Reading a minibinder's interface with a Bacteroidales MPN domain-containing protein

The target is an MPN domain-containing protein from Bacteroidales, possibly one domain of it: MNTLSFPQITVSYKDADASKRVKIHSSKESYDILKPFYEDCMQHHEECWAMYLNRAGKLLGVSCISRSGIDCTVVDIRIVLQTALVSHASGIILSHNHPSGSTVASTQDNNLTSQLKKGCEAIGIRLLDHIILTEDTYLSYTDEGML

The starting binder has 69 residues: SSQDARDIVIIEYEIAELEKELERMMAIPEKEDDEGGEYDIRDYWAVKRRLNRLKRRLRFLKRRLRGNQ

Predicted starting complex, target first:
Amino acid sequence: MNTLSFPQITVSYKDADASKRVKIHSSKESYDILKPFYEDCMQHHEECWAMYLNRAGKLLGVSCISRSGIDCTVVDIRIVLQTALVSHASGIILSHNHPSGSTVASTQDNNLTSQLKKGCEAIGIRLLDHIILTEDTYLSYTDEGML
Amino acid sequence: SSQDARDIVIIEYEIAELEKELERMMAIPEKEDDEGGEYDIRDYWAVKRRLNRLKRRLRFLKRRLRGNQ
Repeated sequence: MNTLSFPQITVSYKDADASKRVKIHSSKESYDILKPFYEDCMQHHEECWAMYLNRAGKLLGVSCISRSGIDCTVVDIRIVLQTALVSHASGIILSHNHPSGSTVASTQDNNLTSQLKKGCEAIGIRLLDHIILTEDTYLSYTDEGML
Repeated sequence: SSQDARDIVIIEYEIAELEKELERMMAIPEKEDDEGGEYDIRDYWAVKRRLNRLKRRLRFLKRRLRGNQ
């Protein structure tokens, strides 16, 4: 009896110093924060990262969603949504890079964005933006009226 | 078309109203803590999204109206 153990699921989030949280108002700020995470892949291969924001628009954390060398079509939105719930996020900013330097959204990018948006709506979280990064510039779905 | 011209007028009015709302939201003083008070990022980004979708629609209608002349 005492030697038996059953699987136990725990959920936790450990916050950094709250006084150092960054507030995000714009796609340019999103790009500036995200760009360092793509430093090793920006012109080499595709990665997908997400930012999680609280109700006040402050950054709770950044998570790597995918490091495939192909594209973001293999992103599992369940991982994004569970990370958002664990961090108590009110909003999500999705991102990925285009090593080619093109900011043109693919059909696959649009399908992922639509699927994640629906998932967010179902659980009371908002997909705030999807940023496509390149070394020199970015595209914001929200700025372009694509979201 | 005359419908496009009417739609342009309506959309321009809605854009002006939404820009005023964004300015009002940006004028709310930030609080030192993370609580956000009366500010909710989902409201801010919702207005921002609606504004930009209207701007995209407006560009499309204006381009179509010119292209028909």

The site consists largely of target loops. The binder's first helix and the loop after it lie near the target's K23, H25, R55 and K58. Its second helix runs from the target's R55, across a patch around S90, R126 and L128, to the target's tail, T142 to L147. Every structure and every effect on binding described here comes from computation, not experiment. Each variant is made from, and compared with, the best design so far, called the parent.

Is R42→K an improvement over the parent? No, it is a predicted step backward. The binder's R42, in the second helix, rests against the target's S90 and R126 and hydrogen-bonds to the backbone of its G124. The variant has no reliable placement on the target. Lysine keeps the charge, so arginine's reach or its flat, hydrogen-bonding tip probably matters.

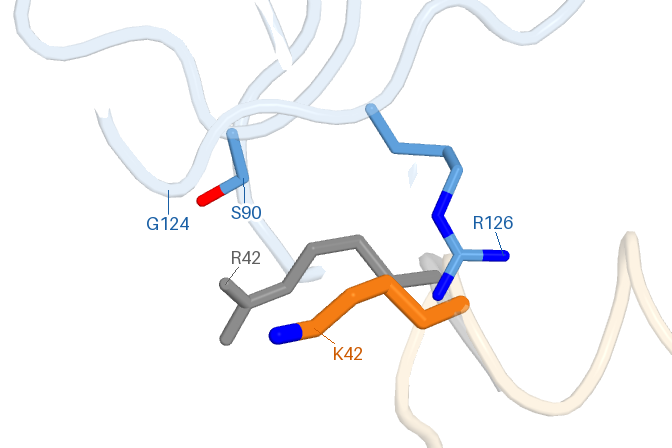
R42→K is shown with target S90, G124 and R126, with the old side chain gray, the new one orange and target residues blue. Here and below, any dashes link polar atoms that lie close in one sampled model; a bond that most other predictions lack is treated as absent in the text.

Would you rate W45→Y as positive, negative or null for predicted affinity? Negative, most likely. From the second helix, the binder's W45 lies against the target's I93, L128, D129 and T142. With tyrosine, the modelled complex is uncertain. The smaller, more polar ring may cover this partly hydrophobic patch less well.

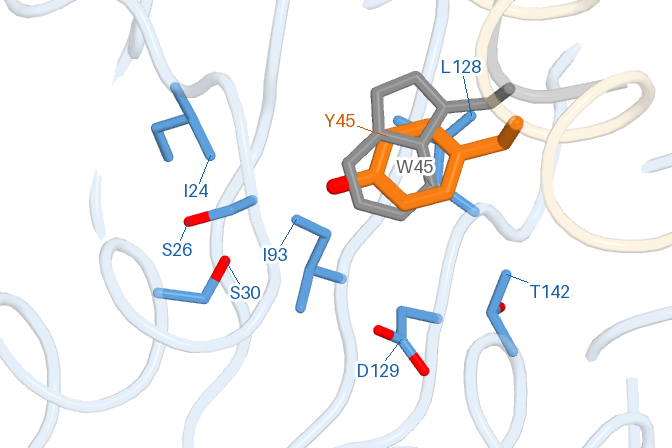
W45→Y is shown among target residues including I93, L128, D129 and T142.

Where does K48→T land relative to the parent? Below it, in the prediction. The binder's K48 reaches from the second helix to hydrogen-bond with the backbone of target H25, while the variant finds no clear binding position. Threonine is probably too short to span that gap, and its branched side chain is less suited to a helix.

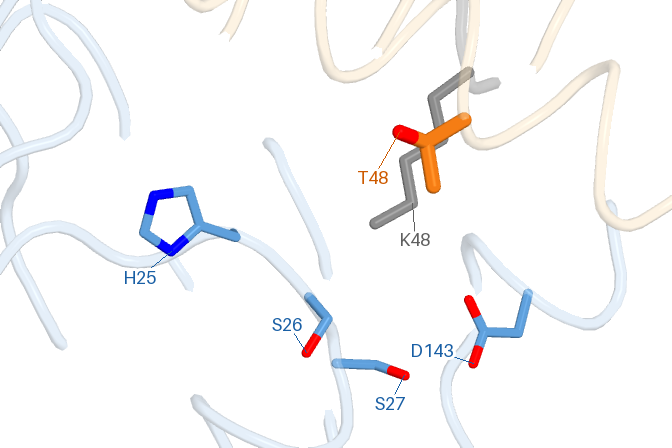
K48→T is shown with target H25, S26, S27 and D143.

What would you expect from R53→I? Expect weaker binding, likely. Farther along the same helix, the binder's R53 touches target G145 and hydrogen-bonds to the backbone of target L147. The variant's contacts cannot be read reliably, but an isoleucine side chain has no donor with which to replace that bond.

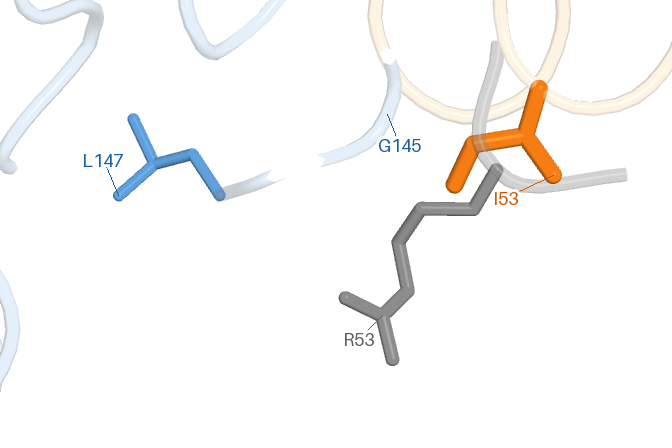
R53→I is shown with target G145 and L147.

What does R53→T do to binding? It is predicted to weaken it, again without a dependable bound structure. Unlike isoleucine, threonine can hydrogen-bond, so polarity alone seems insufficient. Both replacements are short and branched near the backbone, which suggests that meeting the target's tail takes a long donor like arginine.

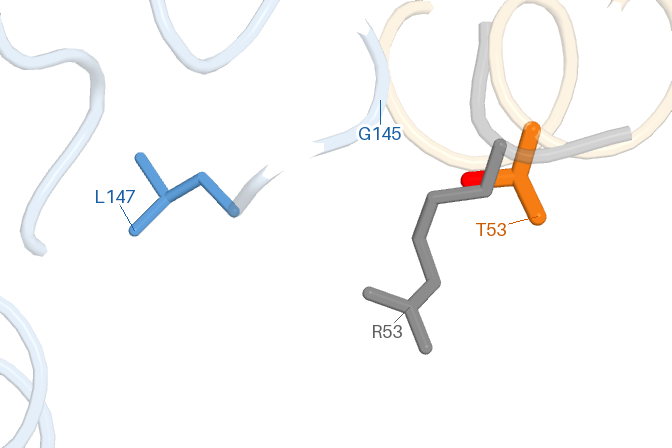
R53→T is shown with target G145 and L147.

How, does I41→V change binding? It greatly boosts predicted binding, and this variant becomes the parent. At the start of the binder's second helix, both residues touch the target's R55 and G57 and share a backbone-to-backbone hydrogen bond with that R55. The differences lie elsewhere: the backbones of binder G37 and Y39 now bond to target R55, and binder W45 gains contact with target S26. Trimming one carbon may let the neighboring loop settle more snugly.

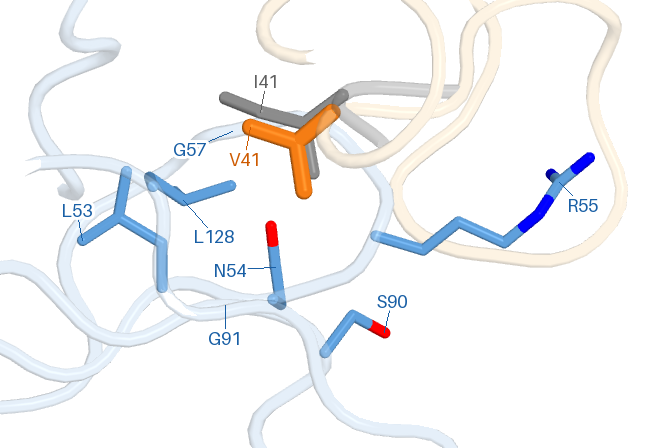
I41→V is shown among target residues including R55, G57, S90 and L128.

Is E30→N an improvement over the new parent? No, it is a large predicted step backward. At the end of the first helix, the binder's E30 leans on target K23. Asparagine hydrogen-bonds to that lysine, but the backbone bond from binder Y39 to target R55 disappears. That loss, or the removal of negative charge beside a basic surface, may outweigh the new bond.

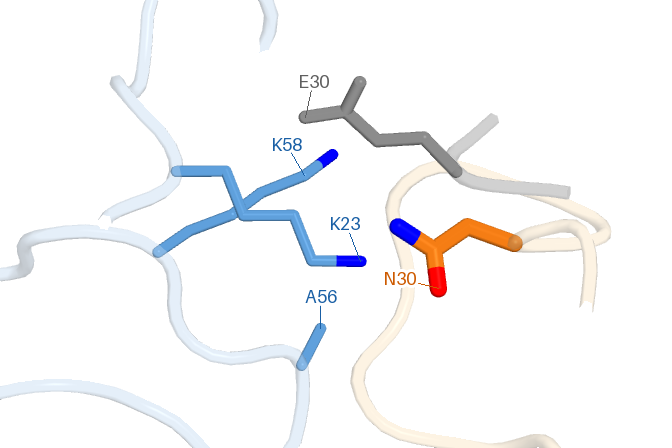
E30→N is shown with target K23, A56 and K58.

Is D34→L positive, negative or null for predicted affinity? Null, most likely, so the parent stays. In the binder's loop, D34 forms salt bridges with the target's R21 and K58, whereas leucine makes no lasting contact. Meanwhile binder E30 leaves target K23 and pairs with target K58, which may compensate.

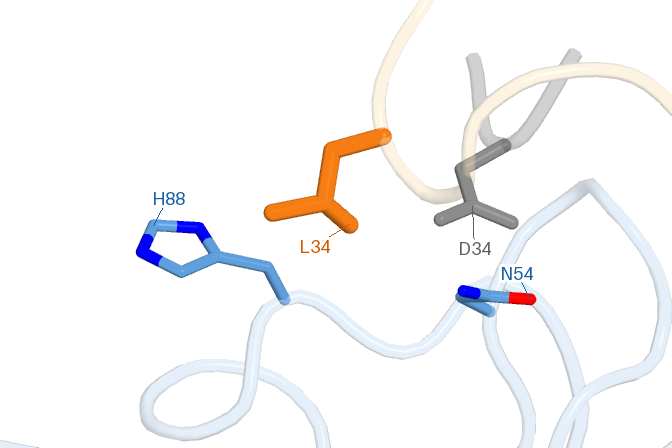
D34→L is shown near target N54 and H88, with the old binder laid onto the new pose.

Where does E30→L land relative to the parent? Far below it in predicted binding. The parent's glutamate lies against target K23, but the leucine variant cannot be placed with confidence. A polar and a hydrophobic replacement both fare badly, pointing to the negative charge that both lack.

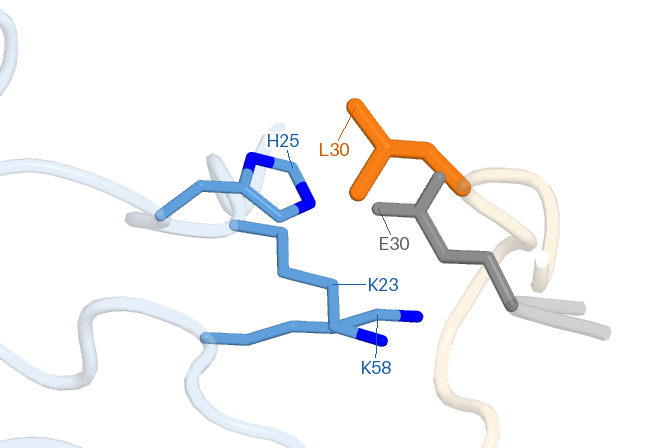
E30→L is shown with target K23, H25 and K58.

What would you expect if Y39→D were applied to the binder? Expect much weaker binding, likely. The binder's loop residue Y39 lies against the target's K23 and A56, and its backbone bonds to target R55. No trustworthy complex emerges with aspartate. An acid might seem apt beside these basic residues, but it probably cannot replace the ring's broad surface.

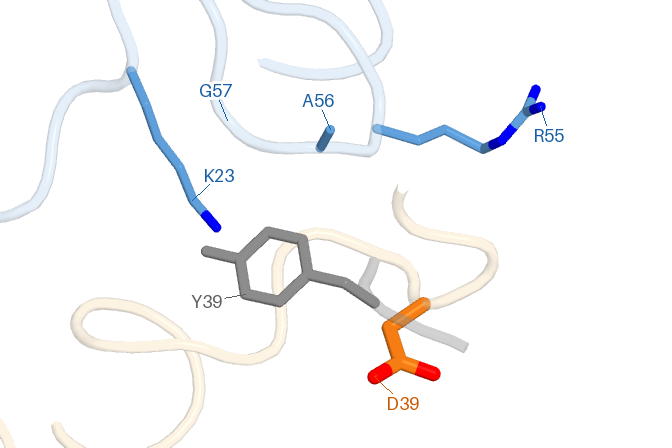
Y39→D is shown with target K23, R55, A56 and G57.

What does V41→E do to binding? It sharply weakens predicted binding and leaves the binder's position in doubt. The parent's valine nestles against the target's R55 and G57, where the two backbones hydrogen-bond. A longer, charged side chain is probably hard to accommodate in such close quarters, consistent with valine also outperforming the larger isoleucine.

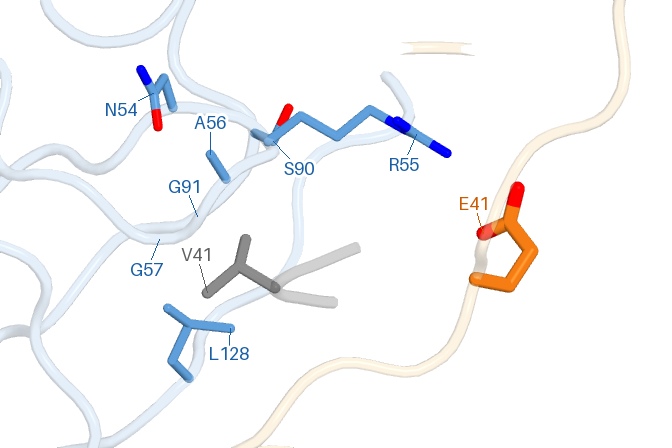
V41→E is laid onto the parent's pose, among target residues including R55, G57, S90 and L128.

How does P29→S change binding? It boosts predicted binding, and the edit is carried forward. Near the end of the binder's first helix, proline has no consistent contact with the target. Serine hydrogen-bonds to the target's K23 and H25, rests against that histidine, and also bonds to the lysine through its backbone. This plausibly reflects the hydroxyl and backbone NH that proline lacks.

The binder's loop adjusts too: the backbones of E32 and D33 bond to target K23 and K58, respectively, and binder E35 meets target N54. In exchange, binder E30 and Y39 ease away from target K23, and binder Y44 loses its bond to the backbone of target H25.

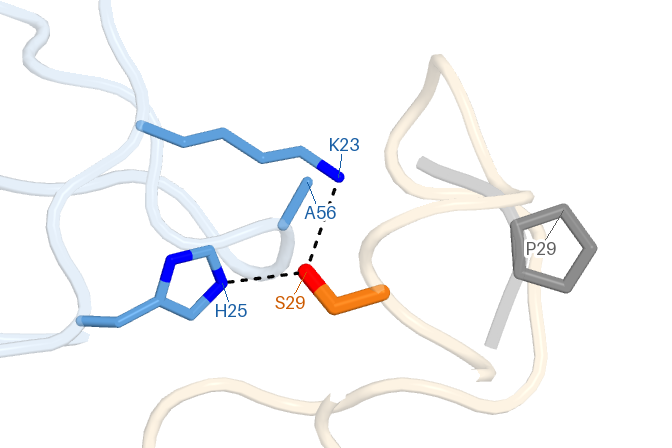
P29→S is shown with target K23, H25 and A56, with the old binder laid onto the new pose.

Is G36→K an improvement over this parent? No, it is predicted to be on par and is not kept. Glycine and lysine alike only graze target R55 from the binder's loop. Next door, binder E35 trades a hydrogen bond to the backbone of target R55 for one to target N54, apparently an even exchange.

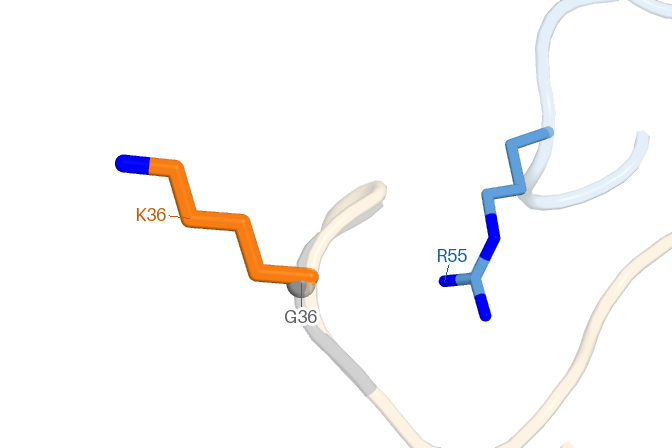
G36→K is shown with target R55.

How would you rate D40→Q together with K48→H for predicted affinity? Strongly negative, most likely. In the parent, loop residue D40 forms a salt bridge with target R55, and binder K48 bonds to the backbone of target H25. The variant yields no convincing bound arrangement. Glutamine lacks the charge and histidine has less reach, so either could hurt, but their shares cannot be separated.

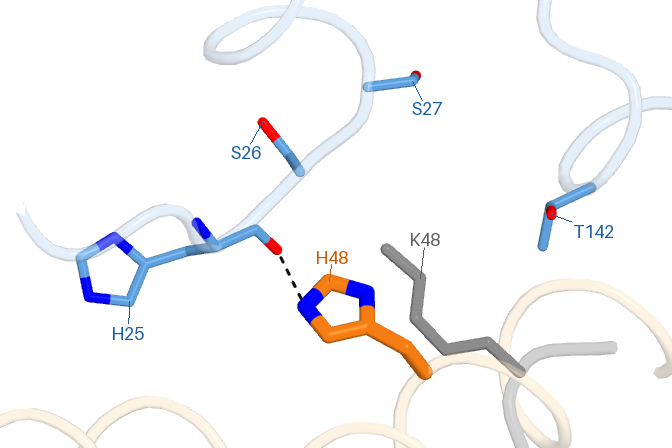
K48→H is shown with target H25, S26, S27 and T142.

Where does D40→F land relative to the parent? Far below it, as modelled. Phenylalanine gives up the salt bridge to target R55, although it bonds to that residue backbone to backbone and touches the target's K23, H25 and A56. Binder D34 also pairs with target K58, and binder V41 meets target S90. However, the binder's S29, E32 and D33 lose their backbone bonds to the target. The bulky ring seems to win its contacts by disturbing a better loop arrangement.

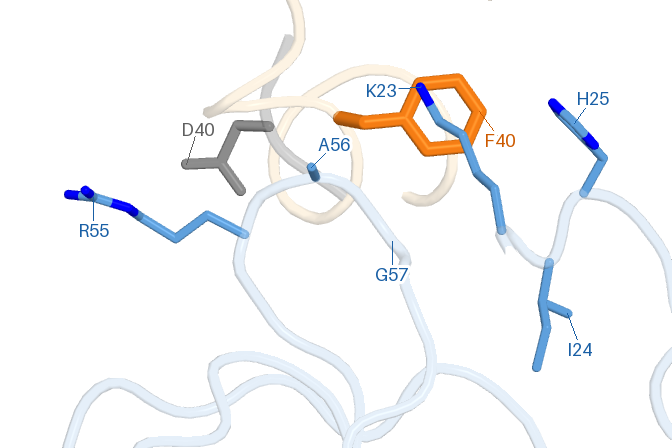
D40→F is shown among target residues including K23, H25, R55 and A56.

What would you expect from Y44→T? Expect weaker binding, probably. The binder's Y44 extends from the second helix to lie against target H25, while threonine finds no stable partner. Neighboring binder W45 gains a bond to the backbone of target L128 but loses contact with the target's S26, D129 and T142. The tyrosine may therefore both cover the histidine and help position the tryptophan.

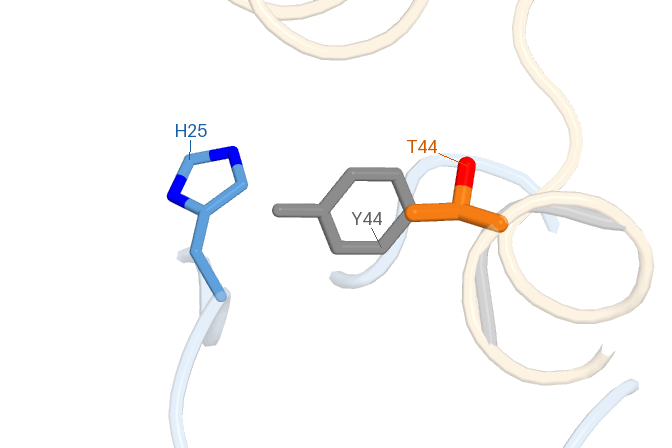
Y44→T is shown with target H25.

What do G37→L and R49→A together do to binding? Nothing notable; predicted binding holds steady, and neither edit is kept. Binder loop position 37 retains its backbone bond to target R55. In the second helix, binder R49 touches target L147 and bonds to its backbone, but sits near the positive charge of target K117. Alanine only brushes the target, and the binder's D33 and E35 lose some contacts. Relief from repulsion may offset the losses, though neither edit is tested alone.

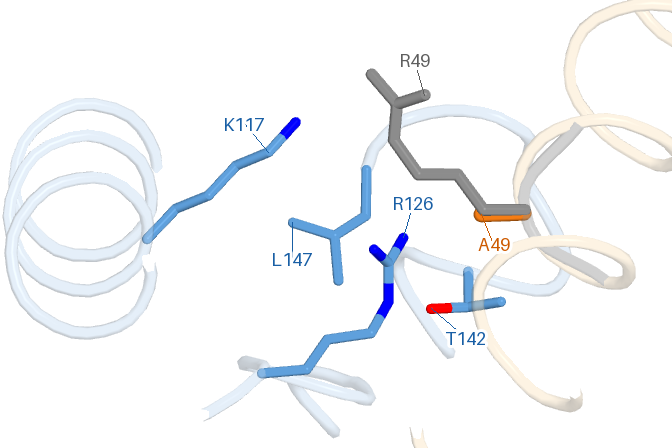
R49→A is shown with target K117, R126, T142 and L147.

How do R49→Q and N52→G together change binding? They boost predicted binding, and both pass into the parent. Binder Q49 drops arginine's bond to the backbone of target L147 but avoids the like-charge approach to target K117. It hydrogen-bonds to target R126 and the backbones of target L127 and L128, and rests against the target's T142 and L147.

One helical turn away, binder N52 touches the target's T142 and D143 and bonds to the backbone of the former, whereas glycine only skims that stretch. Binder R59 gains a salt bridge with target E144. Glutamine's bonds are a tempting explanation, but glycine might also allow a closer approach, so the credit belongs to the pair.

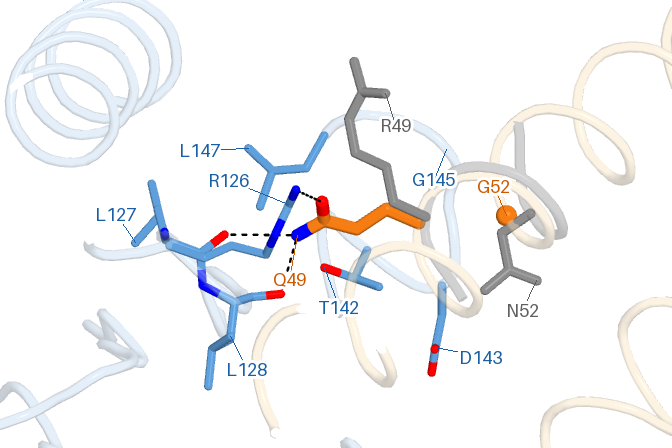
R49→Q and N52→G are shown among target residues including R126, L127, L128, T142 and D143.

Is E30→K with R42→Q an improvement over the parent? No, it is a large predicted step backward, with no reliable bound structure. In this parent, E30 makes only glancing contact with target K23. Binder R42 lies against the target's S90 and R126 and bonds to the backbone of its G124, despite the like charge of target R55 nearby. Lysine may be repelled by the basic surface, and glutamine may fall short of arginine's partners, but neither can be blamed alone.

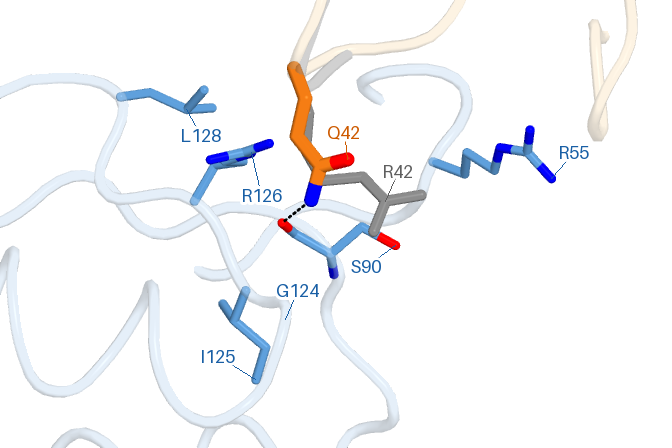
R42→Q is shown among target residues including R55, S90, G124 and R126.

The best design overall carries P29→S, I41→V, R49→Q and N52→G, and is predicted to bind far better than the start, with a confidently modelled interface: SSQDARDIVIIEYEIAELEKELERMMAISEKEDDEGGEYDVRDYWAVKQRLGRLKRRLRFLKRRLRGNQ

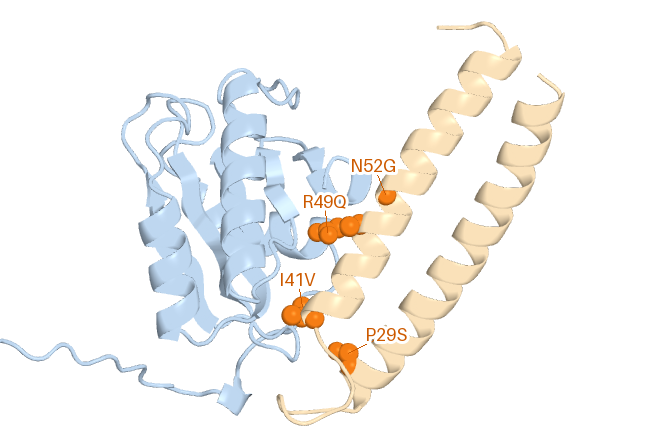
The final complex is shown with the target pale blue, the binder pale orange and the side chains that differ from the start as orange spheres.

Along the binder's second helix, the predictions favor a compact hydrophobic valine at 41, large aromatics at 44 and 45, and long hydrogen-bond donors at 42, 48 and 53 that reach the target's backbone. They also favor neutral, polar glutamine at 49 paired with glycine at 52. In the binder's first helix and loop, they favor serine at 29, acids at 30 and 40, and tyrosine at 39, with the backbone placed to bond to the target's K23, R55 and K58. Binder positions 34, 36 and 37 appear more tolerant, at least of the edits tried.

The predictions argue against shortening the binder's long donors, shrinking its aromatics, removing the acid at 30, or putting a charge at 41 or a bulky ring at 40. An added contact seems to help only when it is worth more than the contacts it displaces.